Client: The target is the zonular occludens toxin domain-containing protein from Escherichia coli.

Target sequence: MAVYWVTGKMRNGKGLFCSMVAKQFYRRGHRIAANYPLDTEKMDPASSHPVTVLPSRPRPEDFRALGRGCDENEKERFGALFLDEVGTWLNGTSSGREYLEYYKWFVQSGKLGWDVYIQVQDESA

Starting minibinder: MSPEEMAELIERIIRKVDALGEGYTVIINTKGNVEILKKGEKVTADFLSEEIKEMVEKILKLM

This is the structural model for those sequences.
């Protein structure tokens, strides 16, 4: 299990990459979660299992409420969590204690059966 | 490369990364740079890095 930091311009690569990952594993029946809406009809119209949608600015308790991405014994069935606009809710305005709660969850996300994709906007000049 | 072939390549790469265990961070720049870290230290996974770079490059060509 890993945390993926996907950087670059939103339209030129990182959004497409995360969309292809989400589509591929949704079609395979993996648990999918995101803090932005996903179009399950475009990902796989034949699938009916739900996608978990977090608030756009998730709080630490929202991550704890996700539960496991997969059963402990079935890590090949990992969950995939997609996070966008991380700089708007993880940066600067979080209390030091709240920031540690985010960090604690991300460090342990692999043990909970999640691959995590963090989409970071690249400010190129 | 077809979108289906691209999706199968992506799946293969992610499953290979998952097989490394836990505690890995992968930094993907859509300009084609890939780094793999464990506990903040760079890890050499040469064949994996080449496959991830190829995957990212192919995604960029679809744009």
């Amino acid at each position: 299990m890993a945390v993926y930091w996907v950087t670059g311009k939103m339209r030129n690569g990182k959004g497409l990459f995360c969309s292809m990952v989400a589509k591929q594993f949704y079609r395979r029946g993996h648990r999918i979660a995101a803090n932005y809406p996903l179009d399950t009809e475009k990902m796989d119209p034949a699938s009916s299992h739900p996608v978990t949608v977090l608030p756009s600015r998730p709080r630490p308790e929202d991550f704890r409420a996700l539960g496991r991405g997969c059963d402990e014994n079935e890590k090949e069935r990992f969950g995939a969590l997609f996070l966008d606009e991380v700089g708007t809710w993880l940066n600067g305005t979080s209390s030091g204690r709240e920031y540690l709660e985010y960090y604690k969850w991300f460090v342990q996300s692999g043990k909970l059966g999640w691959d995590v994709y963090i989409q970071v906007q690249d400010e190129s000049a | 490369m077809s979108p289906e072939e691209m999706a199968e390549l992506i799946e293969r790469i992610i499953r290979k990364v998952d097989a490394l265990g836990e505690g890995y961070t992968v930094i993907i720049n859509t300009k084609g740079n890939v780094e793999i870290l464990k506990k903040g230290e760079k890890v050499t996974a040469d064949f994996l890095s080449e496959e991830i770079k190829e995957m990212v490059e192919k995604i960029l060509k679809l744009m």

Consultant: Every structure here, and every gain, loss or lack of change, is computed rather than measured.

Client: What happens with lysine in place of Tyr24, a binder strand residue whose backbone hydrogen-bonds to the target's Val3?

Consultant: Predicted binding is sharply reduced, and the mutant has no reliable placement. Lysine could make the same backbone bond, so the contacts don't explain the loss.

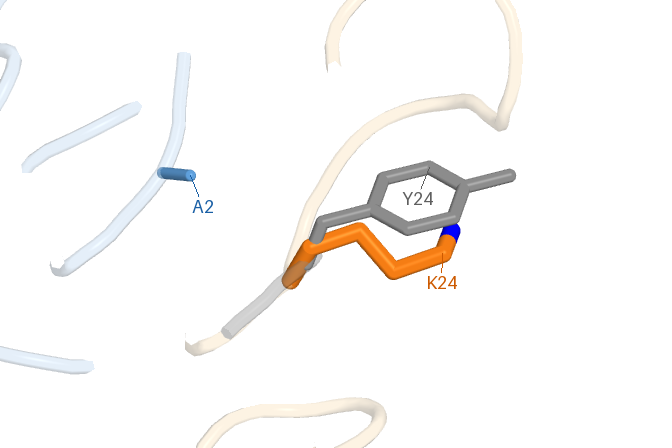
Lysine in place of Tyr24 near the target's Ala2, with the old side chain gray, the new one orange and target residues blue. These views use one predicted model apiece and draw its polar contacts as dashes; the text goes by what most predictions agree on, which may be fewer bonds.

Client: And tyrosine in place of Asp18, in the binder's first helix? The aspartate lies against the target's Phe78, close to its Asp115.

Consultant: Predicted binding is improved, making this the running best. The binder shifts, and the tyrosine rests on the target's Glu76. Removing the repulsion between the aspartates probably contributes.

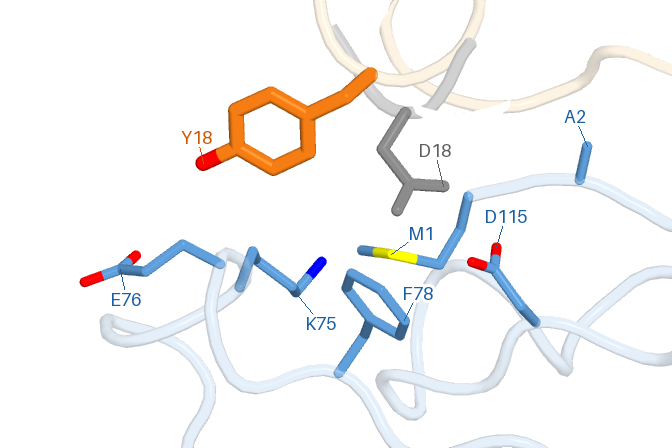
Tyrosine in place of Asp18, with the target's Glu76, Phe78 and Asp115.

Client: Take methionine in place of Ile10, leucine in place of Ile13, arginine in place of Tyr24 and methionine in place of Ile27. On the target, the first packs against Phe17 and Val21, the second grazes Tyr4, the third pairs with Val3's backbone and the fourth brushes Trp5.

Consultant: Together they are expected to hurt badly, leaving no dependable complex. A positive charge at binder position 24 is again a suspect, but isn't isolated here.

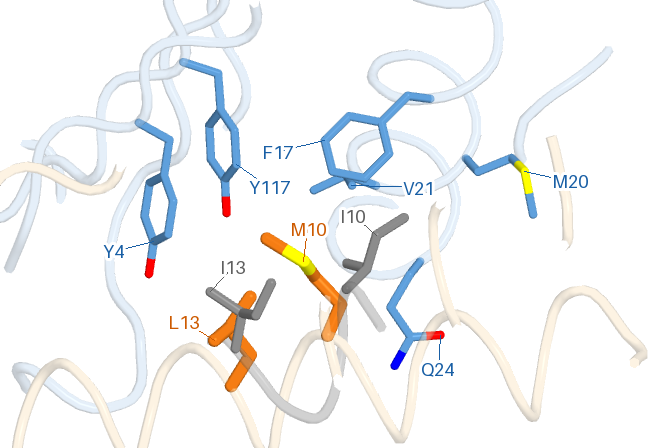
Methionine in place of Ile10 and leucine in place of Ile13, near the target's Tyr4, Phe17 and Val21.

Client: What about arginine in place of Tyr18, glutamine in place of Asp46, phenylalanine in place of Met55 and valine in place of Met63? The tyrosine meets the target's Glu76 and the aspartate has no lasting partner. The methionines touch the target's Trp5 and Leu90, and its Val107, respectively.

Consultant: Predicted binding is greatly reduced, with no trustworthy fit. A rigid ring might crowd the target's Trp5, though any of these edits could be responsible.

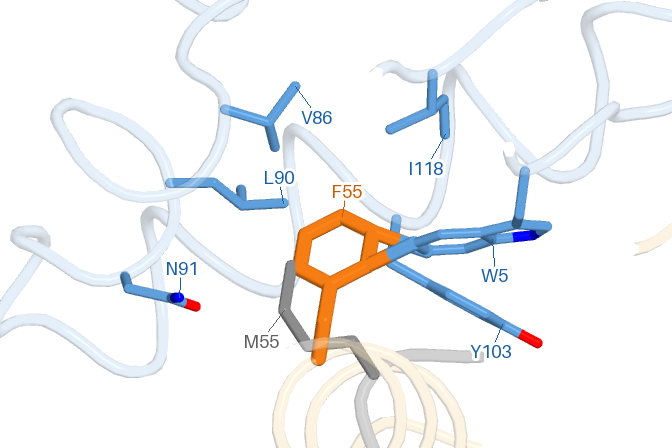
Phenylalanine in place of Met55, with the target's Trp5, Leu90 and Tyr103.

Client: The binder's Ile59, in its second helix, sits against the target's Tyr103 and Phe106. How does methionine in place of Ile59 fare?

Consultant: It is expected to hurt severely, and the binder's position becomes uncertain. Both residues are hydrophobic, so this aromatic patch may prefer isoleucine's compact, branched shape.

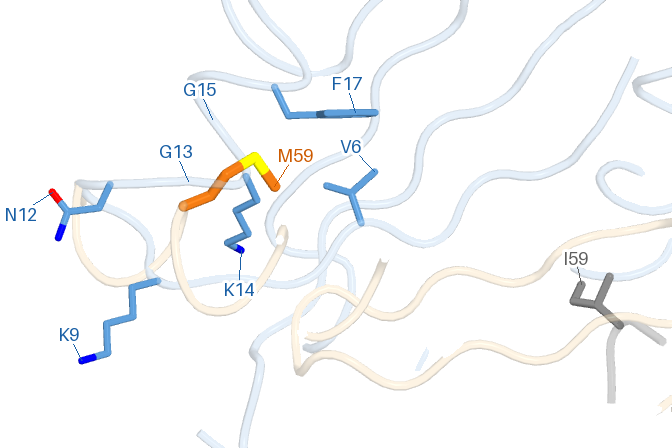
Methionine in place of Ile59, overlaid on the earlier design's pose, with the target's Val6, Lys14 and Phe17.

Client: In the same helix, what about histidine in place of Val56, which contacts the target's Trp5?

Consultant: Predicted binding is much reduced, and no convincing arrangement emerges. A larger, polar ring probably fits poorly where a small hydrophobic group met the tryptophan.

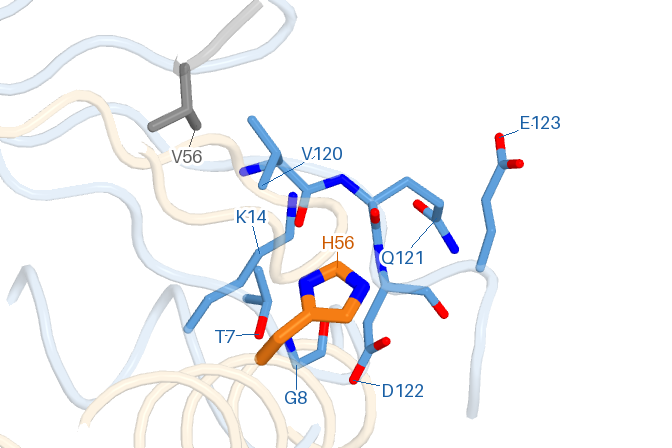
Histidine in place of Val56, overlaid on the earlier design's pose, with the target's Thr7, Val120 and Asp122.

Client: Consider arginine in place of Ile14, arginine in place of Tyr18, aspartate in place of Asn29 and leucine in place of Phe47. The old residues touch the target's Phe25, Glu76, Thr7 and Ser124 respectively, the last through a backbone hydrogen bond.

Consultant: This combination is expected to hurt heavily. It yields no reliable complex, and the edits' separate effects can't be read from it.

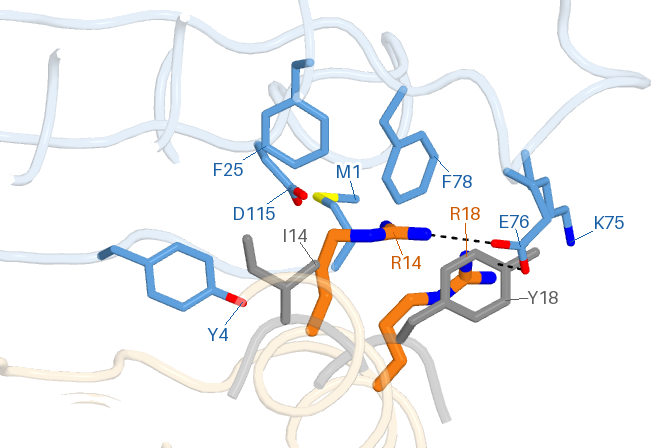
Arginines in place of Ile14 and Tyr18, with the target's Phe25, Glu76, Phe78 and Asp115.

Client: And just arginine in place of Ile14, the first-helix residue lying on the target's Phe25?

Consultant: That is expected to help, and it becomes the running best. Arginine keeps the target's Phe25 and reaches its Phe78, despite the like charge of its Arg28 nearby. The long chain and flat tip plausibly suit these rings. The previous loss therefore seems to involve the accompanying edits.

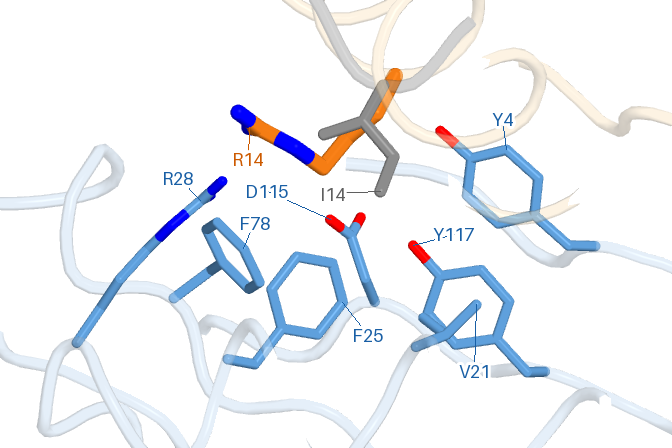
Arginine in place of Ile14, with the target's Phe25, Arg28, Phe78 and Asp115.

Client: How about glutamate in place of Pro3? That proline starts the first helix and rests against the target's Leu16.

Consultant: Predicted binding is strongly reduced. The binder shifts, the glutamate only skims the target's Met20, and the binder's Ile10 leaves the target's Tyr117. A charge seems a poor substitute for proline on this hydrophobic surface.

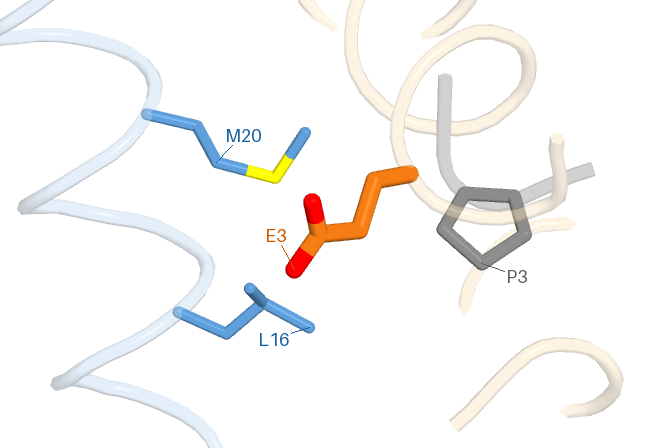
Glutamate in place of Pro3 near the target's Leu16 and Met20, with the old binder overlaid on the new pose.

Client: Suppose we have arginine in place of Tyr18, tryptophan in place of Phe47, proline in place of Ile59 and isoleucine in place of Leu62. On the target, the tyrosine meets Lys75 and Glu76, and the phenylalanine brushes Thr7, Asp122 and Ser124. The isoleucine touches Trp5, Tyr103 and Phe106, and the leucine Tyr103 and Val107.

Consultant: The set is expected to hurt greatly, with no credible placement. Proline could disrupt the second helix. Arginine at binder position 18 also recurs in losing mutants, but never alone.

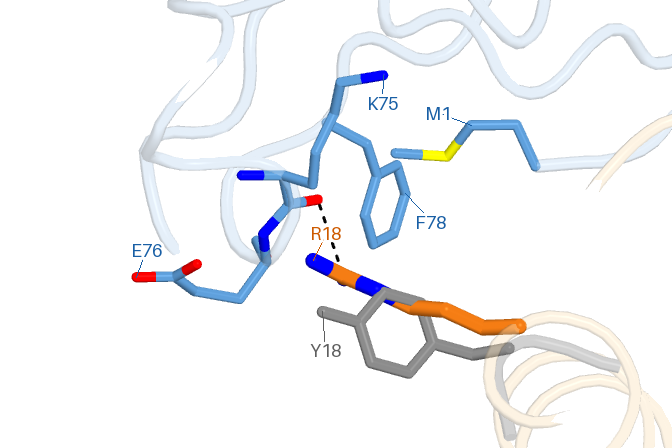
Arginine in place of Tyr18, with the target's Lys75, Glu76 and Phe78.

Client: What of glutamate in place of Thr30? This binder loop residue hydrogen-bonds to the backbone of the target's Thr7 and Lys9, and touches its Gly8 and Met10.

Consultant: Predicted binding is essentially unchanged, so threonine stays. Glutamate retains those hydrogen bonds and lies against the target's Gly8, Lys9 and Phe17, apparently an even trade.

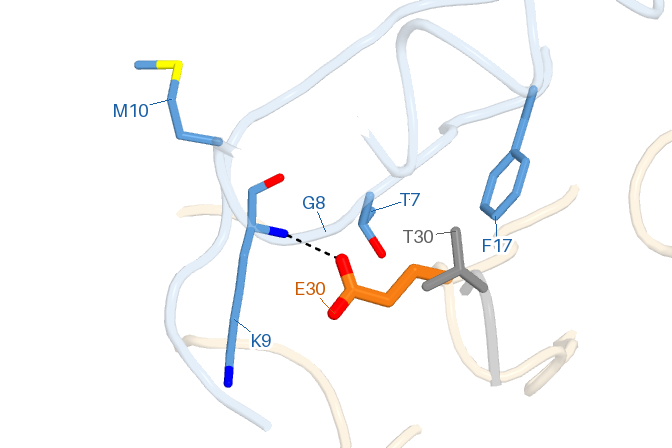
Glutamate in place of Thr30, with the target's Thr7, Lys9 and Phe17.

Client: And asparagine in place of Glu11, which forms a salt bridge from the first helix to the target's Arg28?

Consultant: Predicted binding is steeply reduced, with no settled fit. Short, neutral and polar, asparagine probably supplies neither the charge pairing nor useful packing to replace it.

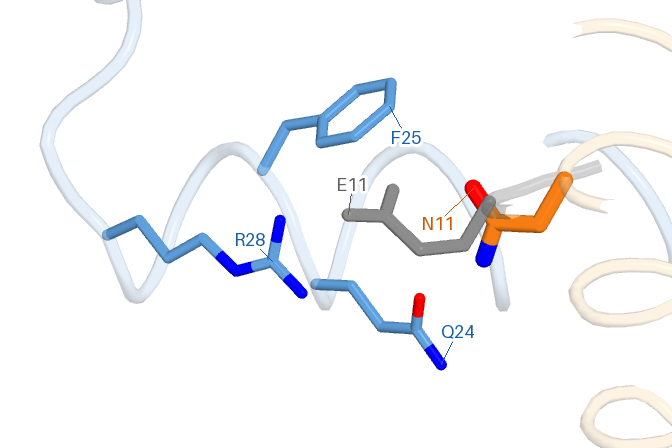
Asparagine in place of Glu11, overlaid on the earlier design's pose, with the target's Gln24, Phe25 and Arg28.

Client: Now take valine in place of Ala7, leucine in place of Glu11, valine in place of Ile13 and proline in place of Lys58. On the target, the alanine touches Met20, the glutamate pairs with Arg28 and the isoleucine grazes Tyr4. The lysine hydrogen-bonds to Tyr99 and lies against it and Tyr103.

Consultant: Predicted binding is improved, and all these edits enter the running best. The binder's Val7 covers the target's Met20 and Val21, Leu11 meets the target's Phe25, Val13 still grazes its Tyr4, and Pro58 keeps its Tyr103. The binder's Arg14 also gains a salt bridge to the target's Asp115. No single edit earns the credit, but the bridge to Arg28 is dispensable here, perhaps because hydrophobic packing replaces it.

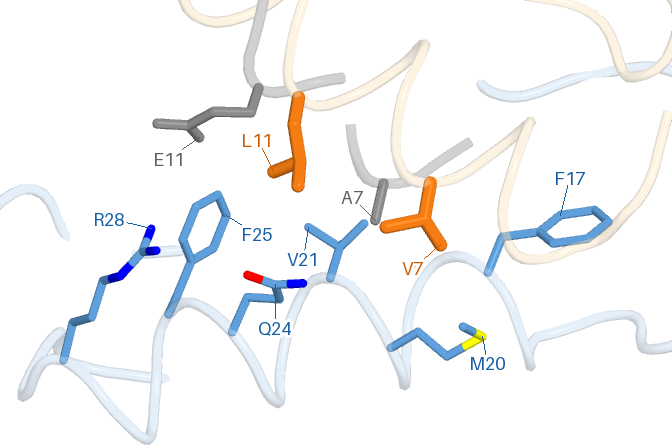
Valine in place of Ala7 and leucine in place of Glu11, with the target's Met20, Val21, Phe25 and Arg28.

Client: What about isoleucine in place of Pro3, phenylalanine in place of Val13, alanine in place of Val26 and isoleucine in place of Lys31? In that order, they contact the target's Leu16, Phe17 and Met20; its Tyr4, faintly; its Val3, Tyr4 and Trp5; and its Ala125.

Consultant: These are expected to hurt a great deal, and no dependable complex forms. Alanine may weaken the binder strand that pairs with the target, though that effect isn't isolated.

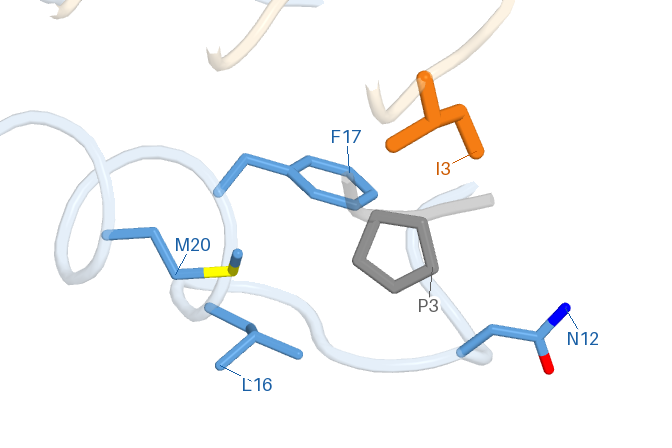
Isoleucine in place of Pro3, overlaid on the earlier design's pose, with the target's Leu16, Phe17 and Met20.

Client: How does valine in place of Pro58 do? The proline rests on the target's Tyr103.

Consultant: It leaves predicted binding about the same, and proline is kept. Valine meets the same ring, suggesting that either small hydrophobic side chain serves.

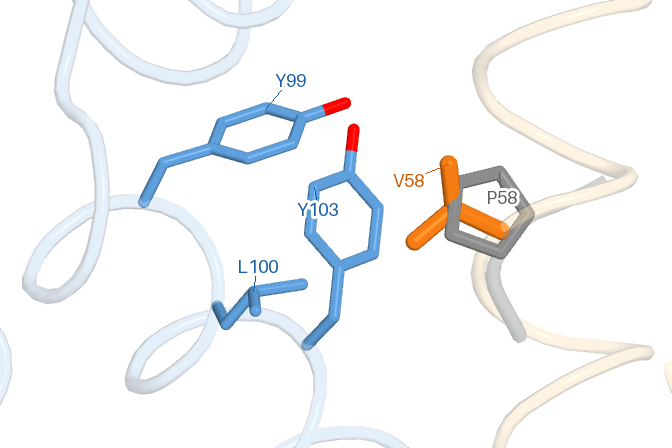
Valine in place of Pro58, with the target's Tyr99, Leu100 and Tyr103.

Client: Consider serine in place of Pro3, leucine in place of Ile10, phenylalanine in place of Tyr18 and tryptophan in place of Tyr24. The proline covers the target's Leu16, Phe17 and Met20, and the isoleucine its Val6, Val21 and Tyr117. Tyr18 skims the target's Met1, Lys75 and Glu76, and Tyr24 its Met1 through Val3.

Consultant: Predicted binding is drastically reduced, without a reliable placement. Losing the proline is a plausible cause, given the glutamate result there, but the other edits can't be cleared.

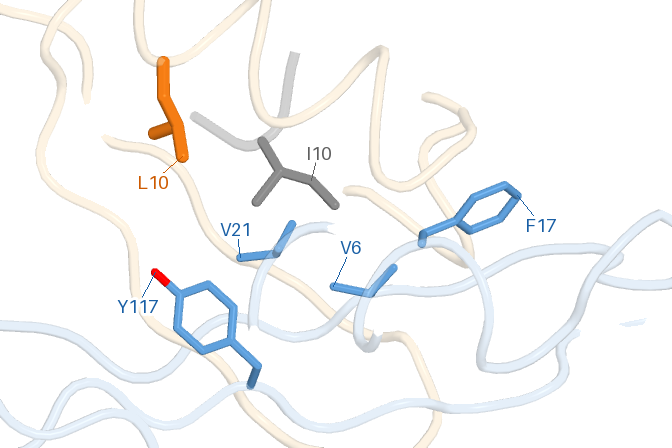
Leucine in place of Ile10, overlaid on the earlier design's pose, with the target's Val6, Val21 and Tyr117.

Client: And aspartate in place of Thr30, which bonds to the backbone of the target's Thr7 and Lys9 and touches its Phe17?

Consultant: It is expected to hurt badly, leaving the fit unresolved. Glutamate was tolerated in an earlier design, so charge alone is an unlikely explanation. Aspartate's shorter chain may hold that charge too near the target's backbone.

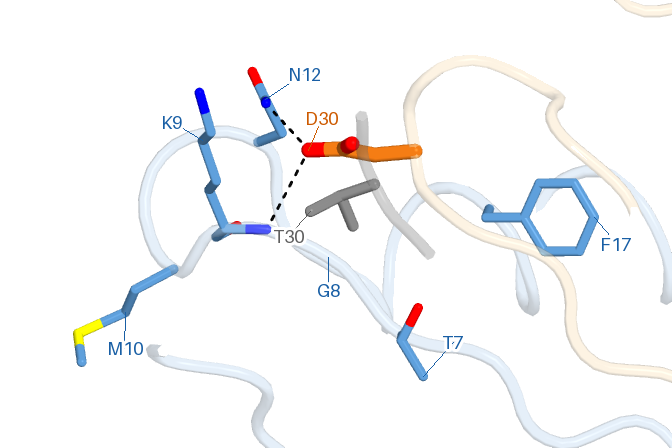
Aspartate in place of Thr30, with the target's Thr7, Lys9 and Phe17.

Client: What about alanine in place of Val7, which contacts the target's Met20 and Val21?

Consultant: Predicted binding is improved by this reversion, which becomes the running best. Alanine touches the target's Phe17 and Met20, while the binder's Leu11 gains the target's Val21. A smaller side chain may let the helix settle better, so the earlier grouped gain probably came despite the valine.

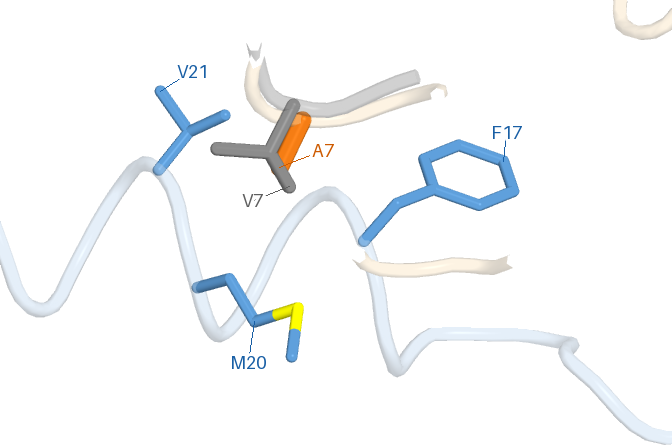
Alanine in place of Val7, with the target's Phe17, Met20 and Val21.

Client: And isoleucine in place of Phe47, a loop residue in slight contact with the target's Asp122 and Ala125?

Consultant: Predicted binding is effectively unchanged, so phenylalanine stays. Isoleucine only brushes the target's Thr7 and Ala125, which suggests a peripheral position.

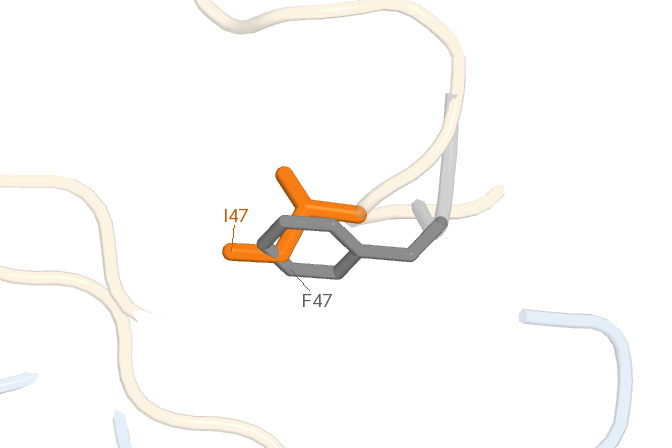
Isoleucine in place of Phe47, with no target residue close enough to be drawn.

Client: Which design is best overall?

Consultant: The one with alanine restored at position 7. Relative to the start, it has leucine in place of Glu11, valine in place of Ile13, arginine in place of Ile14, tyrosine in place of Asp18 and proline in place of Lys58. Predicted binding is greatly improved, with a confidently modelled interface.

Final sequence: MSPEEMAELILRVRRKVYALGEGYTVIINTKGNVEILKKGEKVTADFLSEEIKEMVEPILKLM

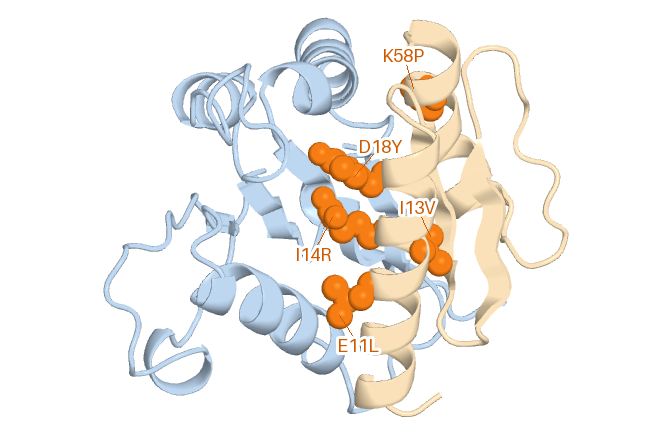
The whole final complex, with the target pale blue, the binder pale orange and side chains that differ from the start as orange spheres.

Client: So what does this target want from a binder?

Consultant: The predictions favor a paired strand with a helix packing on either side. The binder's Val26, Ile28 and Thr30 hydrogen-bond along the backbone of the target's Val3, Trp5 and Thr7.

In the first helix, they favor proline at 3 and a small alanine at 7 against the target's Phe17 and Met20, with hydrophobic Ile10 and Leu11 around its Val21. Arginine at 14 reaches both the target's aromatic rings and its Asp115, and tyrosine beats aspartate at 18. In the second helix, they favor hydrophobic Met55, Val56, Ile59 and Leu62 against the target's Trp5, Tyr103 and Phe106. Binder positions 47 and 58 allow some latitude.

They argue against glutamate at binder position 3, valine at 7, asparagine at 11, lysine at 24, aspartate at 30, histidine at 56 and methionine at 59, each of which reduces predicted binding as a single difference.